# Minibinder mutations against a MarR family regulator

The binder covers a surface formed by a helix near the target's N terminus, the loop that follows it, and a further patch of loop and helix. Basic residues line one side, nonpolar residues occupy the middle, and acidic and hydroxyl groups lie beyond. The target is a MarR family winged helix-turn-helix transcriptional regulator from Eubacteriales, and the sequence may represent one domain of it.

Target sequence: MKNDLHHRMMVTQSRFYRAITHKTRKKGLKPGQPKVLEFLLENDGCTQKEIGRGCVLDKSTVTGLLFRMAETGLLVREEGEADRRESRIRLTARGKELAHEVKAICHSVDEKAWTGVPAGEREAFLRVLVQIGRNLAETDEPGEEV

The starting minibinder has 63 residues and meets the target through three helices and adjoining loops.

Starting sequence: SEEMSEEEKREMLADAEELLRDLLEARKGLSKETAKEKSAQTLFQNLGMGPDEFEEVYAKVTQ

Co-folded model of the target and the binder:
């Protein structure tokens, strides 16, 4: 097993994905939907481009996710008054309920992930991870247009 | 239990197959290689699916 930073991050992210998805699919959510719900809970009424940037998803992925989520009643697309060509995305009541459930699931998975890790080490790890992300920020691009 | 059964793993992969079909349909105007690369970026890099799982799902959808 490689002990490289990027390899360890890839494996750990995959395990988070599997753990969260295992729980969120029991709520009827498909891949990608939990990420969008969680983002919209804090950024309701934002644009599709803002969702793409915040979730690190390209335009065609966000378009498809939003279509499916609207189809199942989780969000609505509203035409922007200032820019008629830029839709605003808002959670429905059902979407907000599921978004709160997603946050609770993510919290429970985080707590499980911290098993056996003392609080001081948790804080230090997050501090280091934030710095690593900042060091790479100029290469962090939102989704590509399709 | 906290561990996923083999059936639950298969069902999660089936959900990812559905998303991948939507992505490939949206990307029919691109070369096959470009569409695969963009879809891998979505499922693997951005959503966290493992690379071996992505290849499994891709093979299933495109067979």

All structures and binding outcomes here are computed predictions, with no affinity measurements behind them. Mutations are always in the binder, and each design is made from, and compared with, the running best.

## 1. Met4Tyr + Asp15Ser + Glu53Phe

Met4, in the binder's N-terminal loop, rests against target Arg18 and His22. Asp15, in helix 1, forms salt bridges with target Arg25 and Lys30 and touches Pro31, while Glu53, in helix 3, pairs with target Arg18.

Predicted binding is greatly reduced, and no reliable complex emerges. Removing acidic partners from a basic surface is a plausible cause, but the mutations cannot be separated.

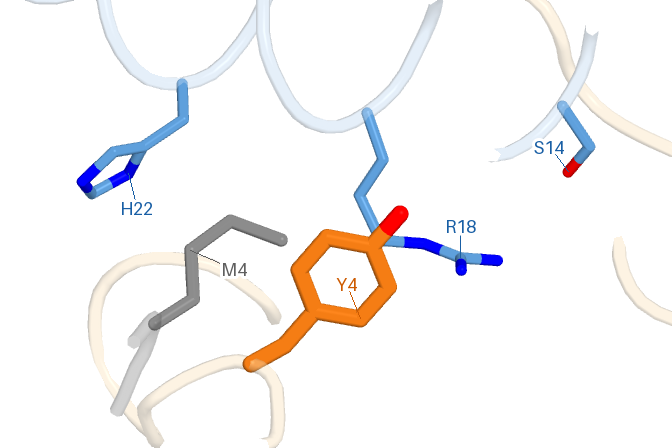
Met4Tyr laid onto the earlier design's pose near target Ser14, Arg18 and His22, with the old side chain gray, the new one orange and target residues blue. Throughout, dashed lines are the polar contacts of just the one model drawn; a bond that most other predictions lack is treated as absent in the text.

## 2. Met4Phe

Here the loop methionine lying against target Arg18 and His22 is the only residue changed.

This design is expected to be a much weaker binder, and its placement is uncertain. A rigid ring may fit poorly where flexible methionine can adapt, which could also apply to the tyrosine in design 1.

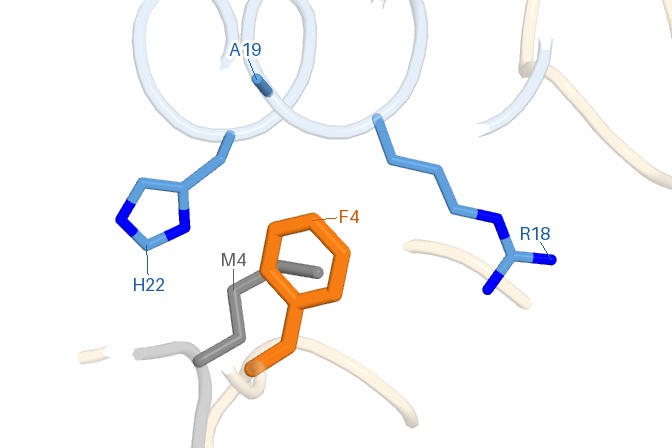
Met4Phe beside target Arg18, Ala19 and His22.

## 3. Thr42Trp + Phe44Met

Both positions lie in binder helix 2. Thr42 touches and hydrogen bonds to target Thr61, and Phe44 contacts target Met10.

The pair is predicted to bind far more weakly, with no dependable binding mode. Tryptophan may be too large for the space beside target Thr61, or the ring at position 44 may be missed.

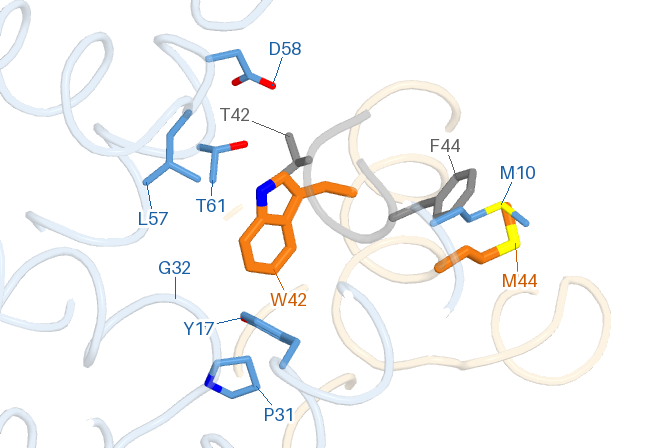
Thr42Trp + Phe44Met with target Met10, Tyr17, Leu57 and Thr61.

## 4. Ser1His + Glu2Trp + Asp15Thr

At the binder's N terminus, Ser1 has no steady target contact and Glu2 pairs with target Lys112. Asp15 bridges target Arg25 and Lys30.

Predicted binding is sharply reduced, and the binder cannot be placed reliably. As in design 1, the loss of acidic groups may be responsible. The starting design remains the running best.

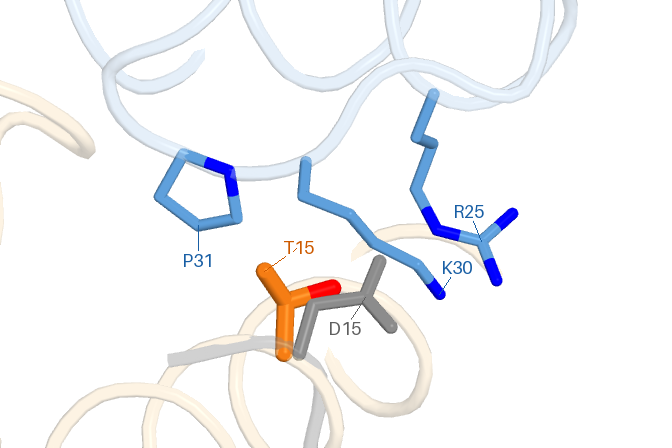
Asp15Thr laid onto the earlier design's pose near target Arg25, Lys30 and Pro31.

## 5. Met12Trp + Arg27Lys + Thr42Val

In binder helix 1, Met12 lies against target Arg18, Thr21 and Arg25, while Arg27 pairs with target Asp58 and hydrogen bonds to Ser60 and Thr61. Thr42 also hydrogen bonds to target Thr61.

The design is expected to be a stronger binder and becomes the running best, carrying all three mutations forward. Trp12 covers target Arg18 and Thr21, Lys27 keeps the arginine's partners, and Val42 touches target Thr61 without a hydrogen bond.

The binder also shifts. Its Phe44 reaches target Gln13 and Ser14, and its Asn46 gains a backbone hydrogen bond with target Thr21, while a few contacts, including binder Met4 with target Arg18, lapse. The new seating may explain the gain, but no single mutation can be credited.

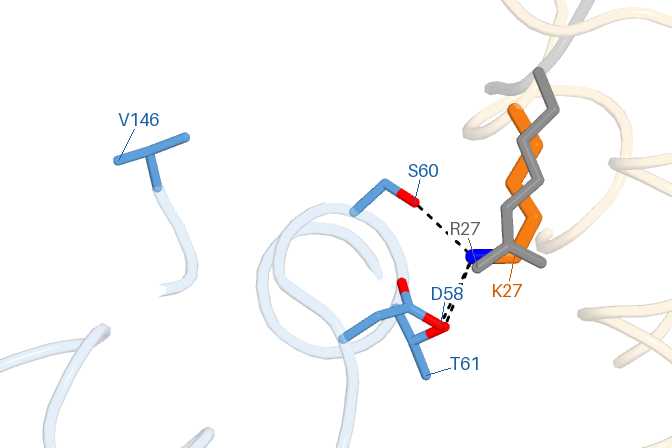
Arg27Lys beside target Asp58, Ser60 and Thr61.

## 6. Val42Met + Phe44Leu

In helix 2 of the running best, Val42 touches target Thr61, and Phe44 spans target Met10, Gln13 and Ser14.

Predicted binding is reduced. Met42 extends to target Leu57 and Asp58, but Leu44 loses target Met10. Binder Glu18, Lys27 and Asn46 also lose polar links to target Lys30, Thr61 and Lys35, respectively. The longer side chain at 42 or the missing ring at 44 may disturb the fit.

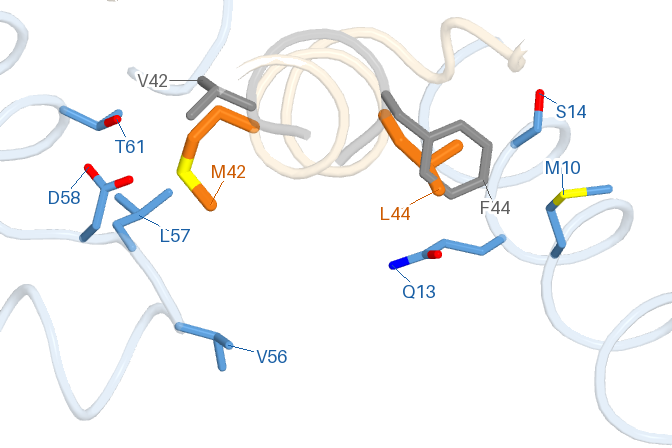
Val42Met + Phe44Leu with target Met10, Gln13, Ser14, Leu57 and Thr61.

## 7. Glu3Asp + Glu11Arg + Asp15Asn

Glu3, in the binder's N-terminal loop, only grazes target His22. In helix 1, Glu11 and Asp15 both pair with target Arg25, and Asp15 also reaches target Lys30 and Pro31.

The result is predicted to bind much more weakly and has no credible docked position. Reversing one negative charge and neutralizing another probably turns attraction to target Arg25 into repulsion.

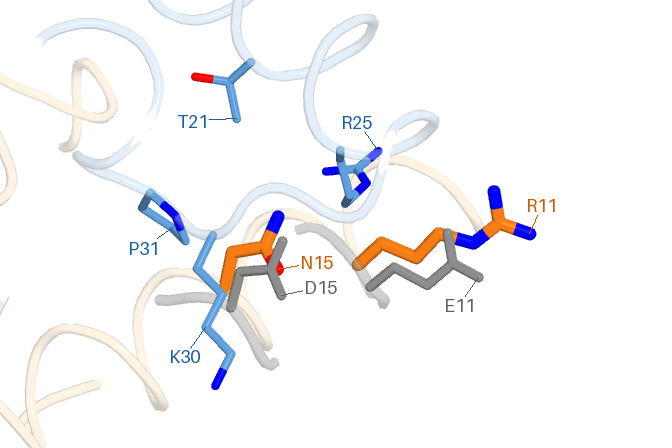
Glu11Arg + Asp15Asn near target Thr21, Arg25, Lys30 and Pro31.

## 8. Glu3Gln + Glu8Trp + Lys27Thr

Binder Glu3 brushes target His22, and Glu8, in helix 1, lies loosely near target His22, Arg25 and Lys26. Lys27 engages target Asp58, Ser60 and Thr61.

A much weaker binder is expected, with no well-defined complex. Threonine lacks the charge and reach of lysine, although added bulk and lost acidity near the target's basic residues could also contribute.

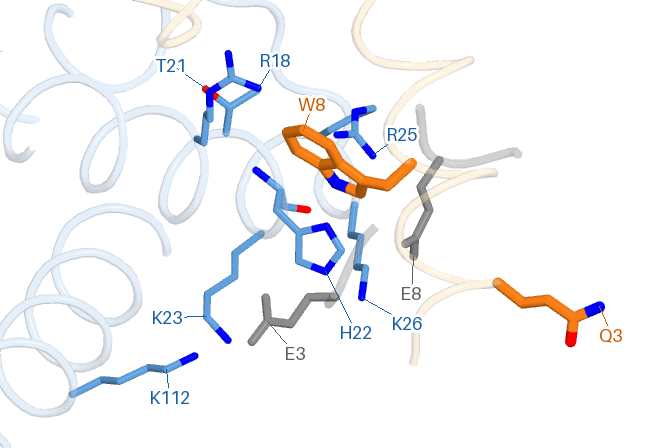
Glu3Gln + Glu8Trp laid onto the earlier design's pose near target His22, Arg25 and Lys26.

## 9. Glu8Asp + Asn46Phe

Binder Glu8 has only marginal contacts around target His22. Asn46, in helix 2, sits against target Pro31 and Gly32, hydrogen bonds to target Lys35, and makes a backbone hydrogen bond with target Thr21.

Predicted binding is improved, and both mutations join the running best. Asp8 settles against target His22. Phe46 gives up the hydrogen bond to Lys35 but keeps the backbone bond, and its ring contacts target Pro31, Gly32, Lys35, Leu57, Thr61 and Leu65. Filling this largely nonpolar pocket is a likely reason, though neither mutation is tested alone.

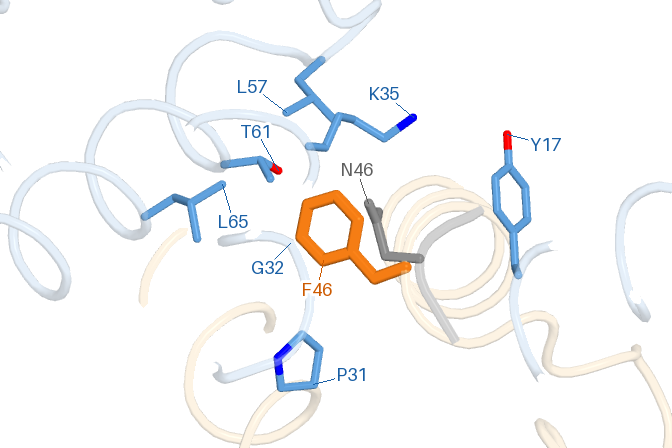
Asn46Phe among target Pro31, Gly32, Lys35, Leu57, Thr61 and Leu65.

## 10. Gly50Leu

Gly50, in the loop between binder helices 2 and 3, makes only glancing contact with target Arg18.

With leucine here, the design is predicted to bind more tightly and becomes the running best. Leu50 lies against target Met10 and Ser14, next to the surface that binder Phe44 covers. The added nonpolar packing apparently outweighs the loss of the salt bridge between binder Asp15 and target Lys30.

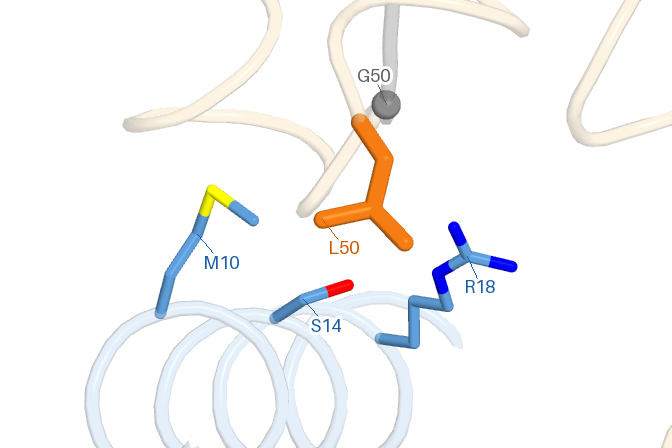
Gly50Leu near target Met10, Ser14 and Arg18.

## 11. Asp15Gly

Asp15, in binder helix 1, now pairs with target Arg25 and rests against target Pro31.

This variant is expected to be a weaker binder. Gly15 forms no salt bridge and hardly reaches the proline, and glycine may also loosen the helix. This single mutation supports a role for the aspartate, which designs 1, 4 and 7 also remove.

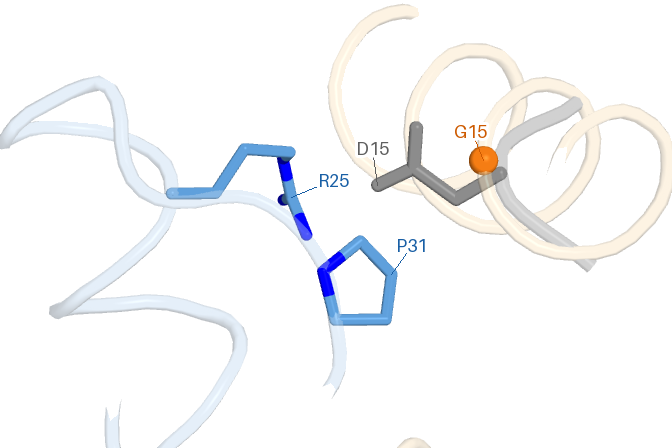
Asp15Gly beside target Arg25 and Pro31.

## 12. Phe44Ser + Leu50Ser

Binder Phe44 covers target Met10, Gln13, Ser14 and Tyr17, and Leu50 shares the Met10 and Ser14 surface.

Predicted binding is heavily reduced, leaving no trustworthy model of the complex. Small, polar serines probably leave this face of the target helix uncovered.

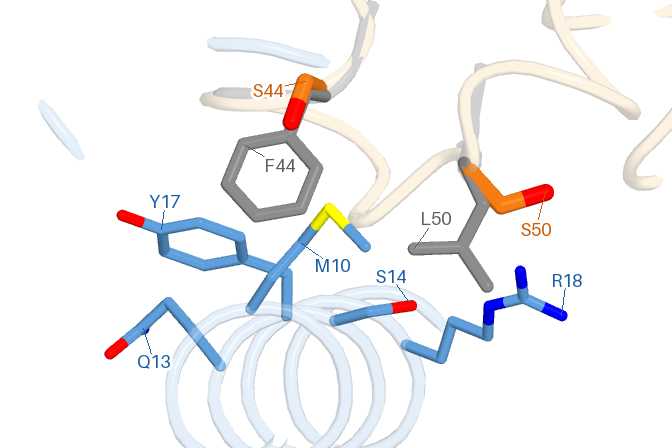
Phe44Ser + Leu50Ser laid onto the earlier design's pose near target Met10, Gln13, Ser14 and Tyr17.

## 13. Lys9Glu + Lys27Arg

Both residues belong to binder helix 1. Lys9 has no persistent target contact, whereas Lys27 pairs with target Asp58 and hydrogen bonds to Ser60 and Thr61.

The design is predicted to bind more weakly. Arg27 keeps target Asp58 and Thr61 but loses Ser60, and Glu9 stays out of the interface. Lysine may suit the shifted binder better, although arginine reaches Ser60 in the starting design and the charge reversal at position 9 could act indirectly.

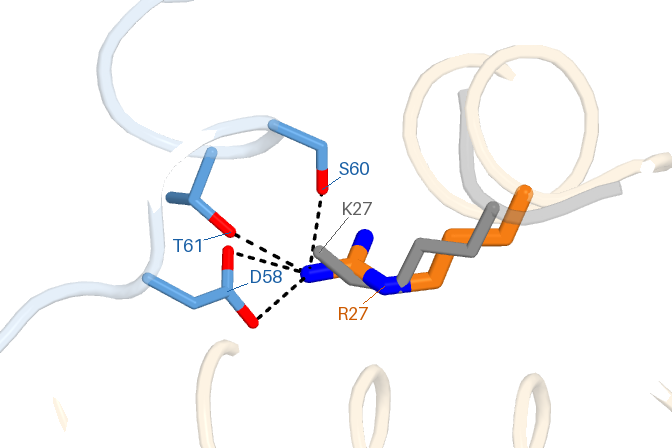
Lys27Arg beside target Asp58, Ser60 and Thr61.

## 14. Phe44Ile + Gln45Ser + Leu47Ile

Along binder helix 2, Phe44 covers the target from Met10 to Tyr17, Gln45 hydrogen bonds to the backbone of target Cys55 and Val56, and Leu47 touches target Pro31.

Predicted binding is reduced. Ile44 and Ser45 make only backbone hydrogen bonds with target Gln13, while Ile47 keeps its proline contact. Binder Phe46 loses target Thr21 and Pro31 but gains a backbone bond with Lys35. Lost ring packing and a shorter reach at position 45 probably outweigh the new contacts.

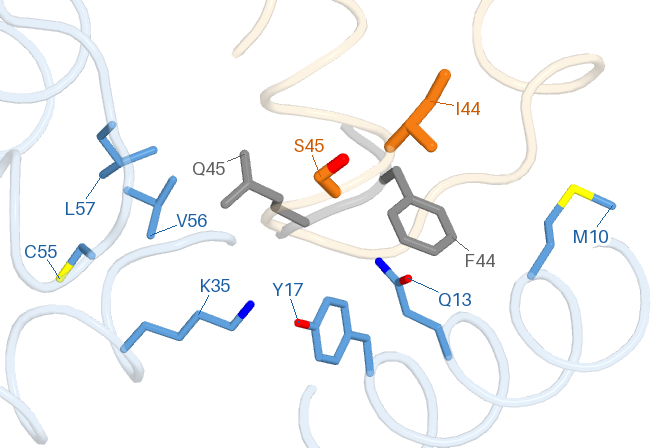
Phe44Ile + Gln45Ser with target Met10, Gln13, Tyr17, Cys55 and Val56.

## 15. Leu47Phe

Leu47, in binder helix 2, lies against target Pro31, which binder Asp15 also touches.

The mutant is expected to be a far weaker binder. Phe47 still meets the proline, but Asp15 no longer does. Crowding by the ring is possible, though the contacts do not explain so large an effect.

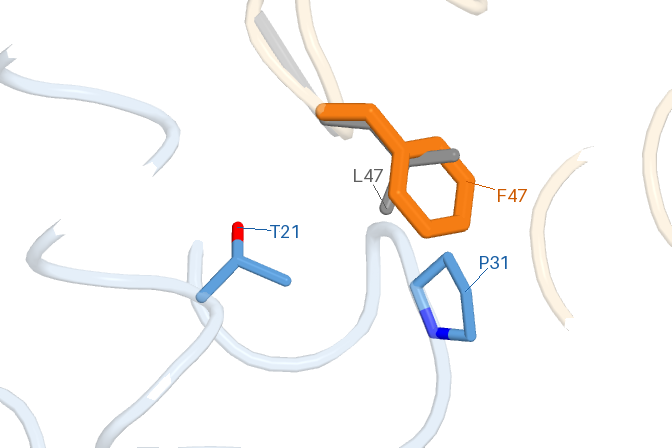
Leu47Phe near target Thr21 and Pro31.

## 16. Phe44Tyr + Leu50Asp

Binder Phe44 and Leu50 together cover target Met10 and Ser14, with Phe44 also reaching Gln13 and Tyr17.

This combination is predicted to bind much more weakly, despite new polar contacts. Tyr44 hydrogen bonds to the backbone of target Met10 and keeps most of its packing. Asp50 trades the leucine's contacts for a salt bridge with target Arg18, and binder Asp15 regains target Lys30. These bonds probably cannot repay the lost nonpolar contact and the cost of shielding polar groups from water.

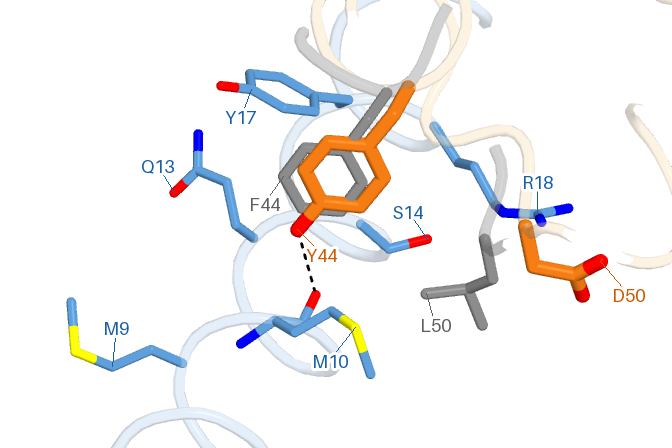
Phe44Tyr + Leu50Asp with target Met10, Ser14, Tyr17 and Arg18.

## 17. Glu2Asp

Glu2, in the binder's N-terminal loop, has no steady target contact in the running best.

Predicted binding is essentially unchanged, and the mutation is not kept. Asp2 gains a salt bridge with target Lys23 and a backbone hydrogen bond with His22, while binder Glu11 loses its packing against target Arg25. Contacts from a probably mobile terminus may be worth little.

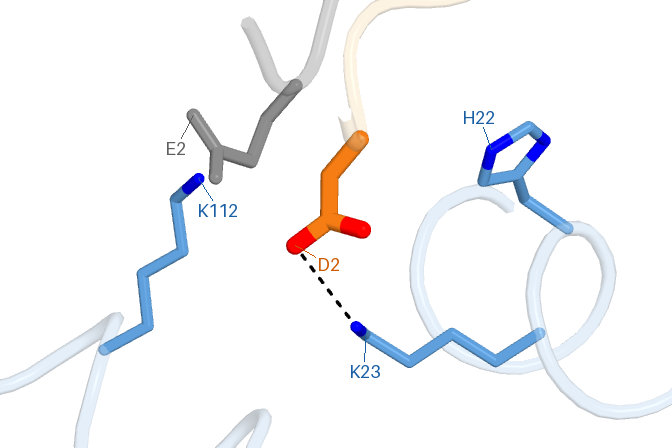
Glu2Asp with target His22, Lys23 and Lys112.

## 18. Leu23Asn

Leu23, in binder helix 1, rests against target Thr61.

The design is expected to bind about as well as the running best, which stays in place. Asn23 hydrogen bonds to the same threonine, and binder Asp8 gains a salt bridge with target Lys26. Threonine offers both a methyl and a hydroxyl group, which may let it accept either partner.

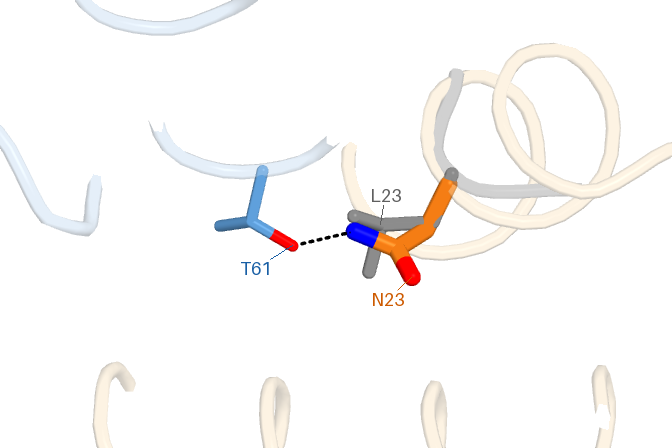
Leu23Asn beside target Thr61.

## 19. Asp15Met + Leu19Trp

In binder helix 1, Asp15 pairs with target Arg25 and touches Pro31, while Leu19 only skims that proline.

A weaker binder is predicted. Met15 lies against target Thr21, Arg25 and Pro31 without a salt bridge, and Trp19 reaches target Pro31 and Leu65. Binder Phe44 loses target Ser14 and Tyr17, and Phe46 loses Pro31. Alongside the missing charge, the added bulk may displace helix 2.

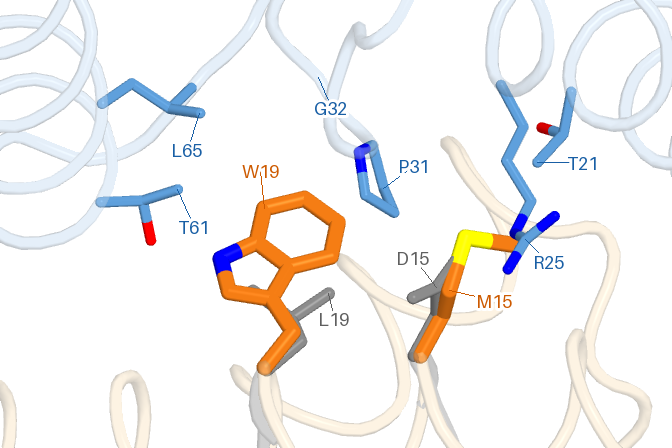
Asp15Met + Leu19Trp near target Thr21, Arg25, Pro31 and Leu65.

## What the predictions favor

The overall best is design 10, which carries Glu8Asp + Met12Trp + Arg27Lys + Thr42Val + Asn46Phe + Gly50Leu. It is predicted to bind far more tightly than the starting design, with a confidently modelled interface.

Final sequence: SEEMSEEDKREWLADAEELLRDLLEAKKGLSKETAKEKSAQVLFQFLGMLPDEFEEVYAKVTQ

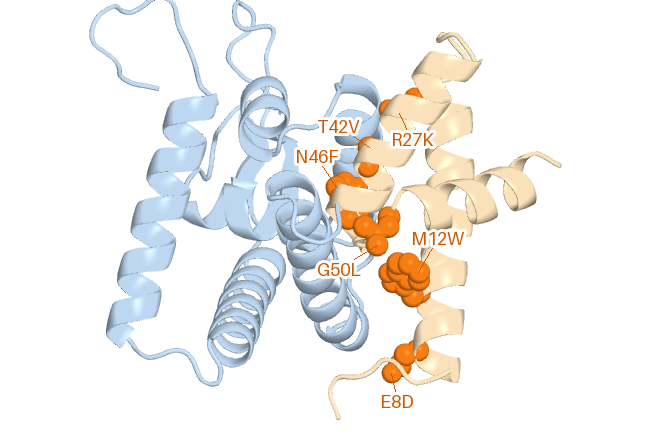
The whole final complex, with the target pale blue, the binder pale orange and side chains that differ from the start as orange spheres.

The predictions favor a nonpolar center on binder helix 2 and the following loop. Phe46 fills the pocket around target Pro31, Leu57 and Leu65, while Phe44 and Leu50 cover the helix face around target Met10 and Ser14. Leu50 is the only improvement isolated by a single mutation. Every replacement of Phe44 accompanies weaker predicted binding, though always with other changes. Binder Val42 supplies a compact contact with target Thr61, Leu47 meets target Pro31, and Gln45 reaches the backbone of target Cys55 and Val56.

Around this center, the predictions favor complementary charges: binder Asp15 facing target Arg25, Glu18 facing Lys30, Glu53 facing Arg18, and Lys27 facing Asp58. Binder Glu11 and Trp12 lie against target Arg25 and Arg18, respectively. Binder position 2 tolerates either acidic residue, and position 23 either leucine or asparagine.

The predictions argue against removing Asp15, placing aromatic rings at binder positions 4 or 47 and, less certainly, enlarging position 42 or making positions 44 and 50 polar. On this surface, extra salt bridges and hydrogen bonds do not appear to make up for lost nonpolar packing.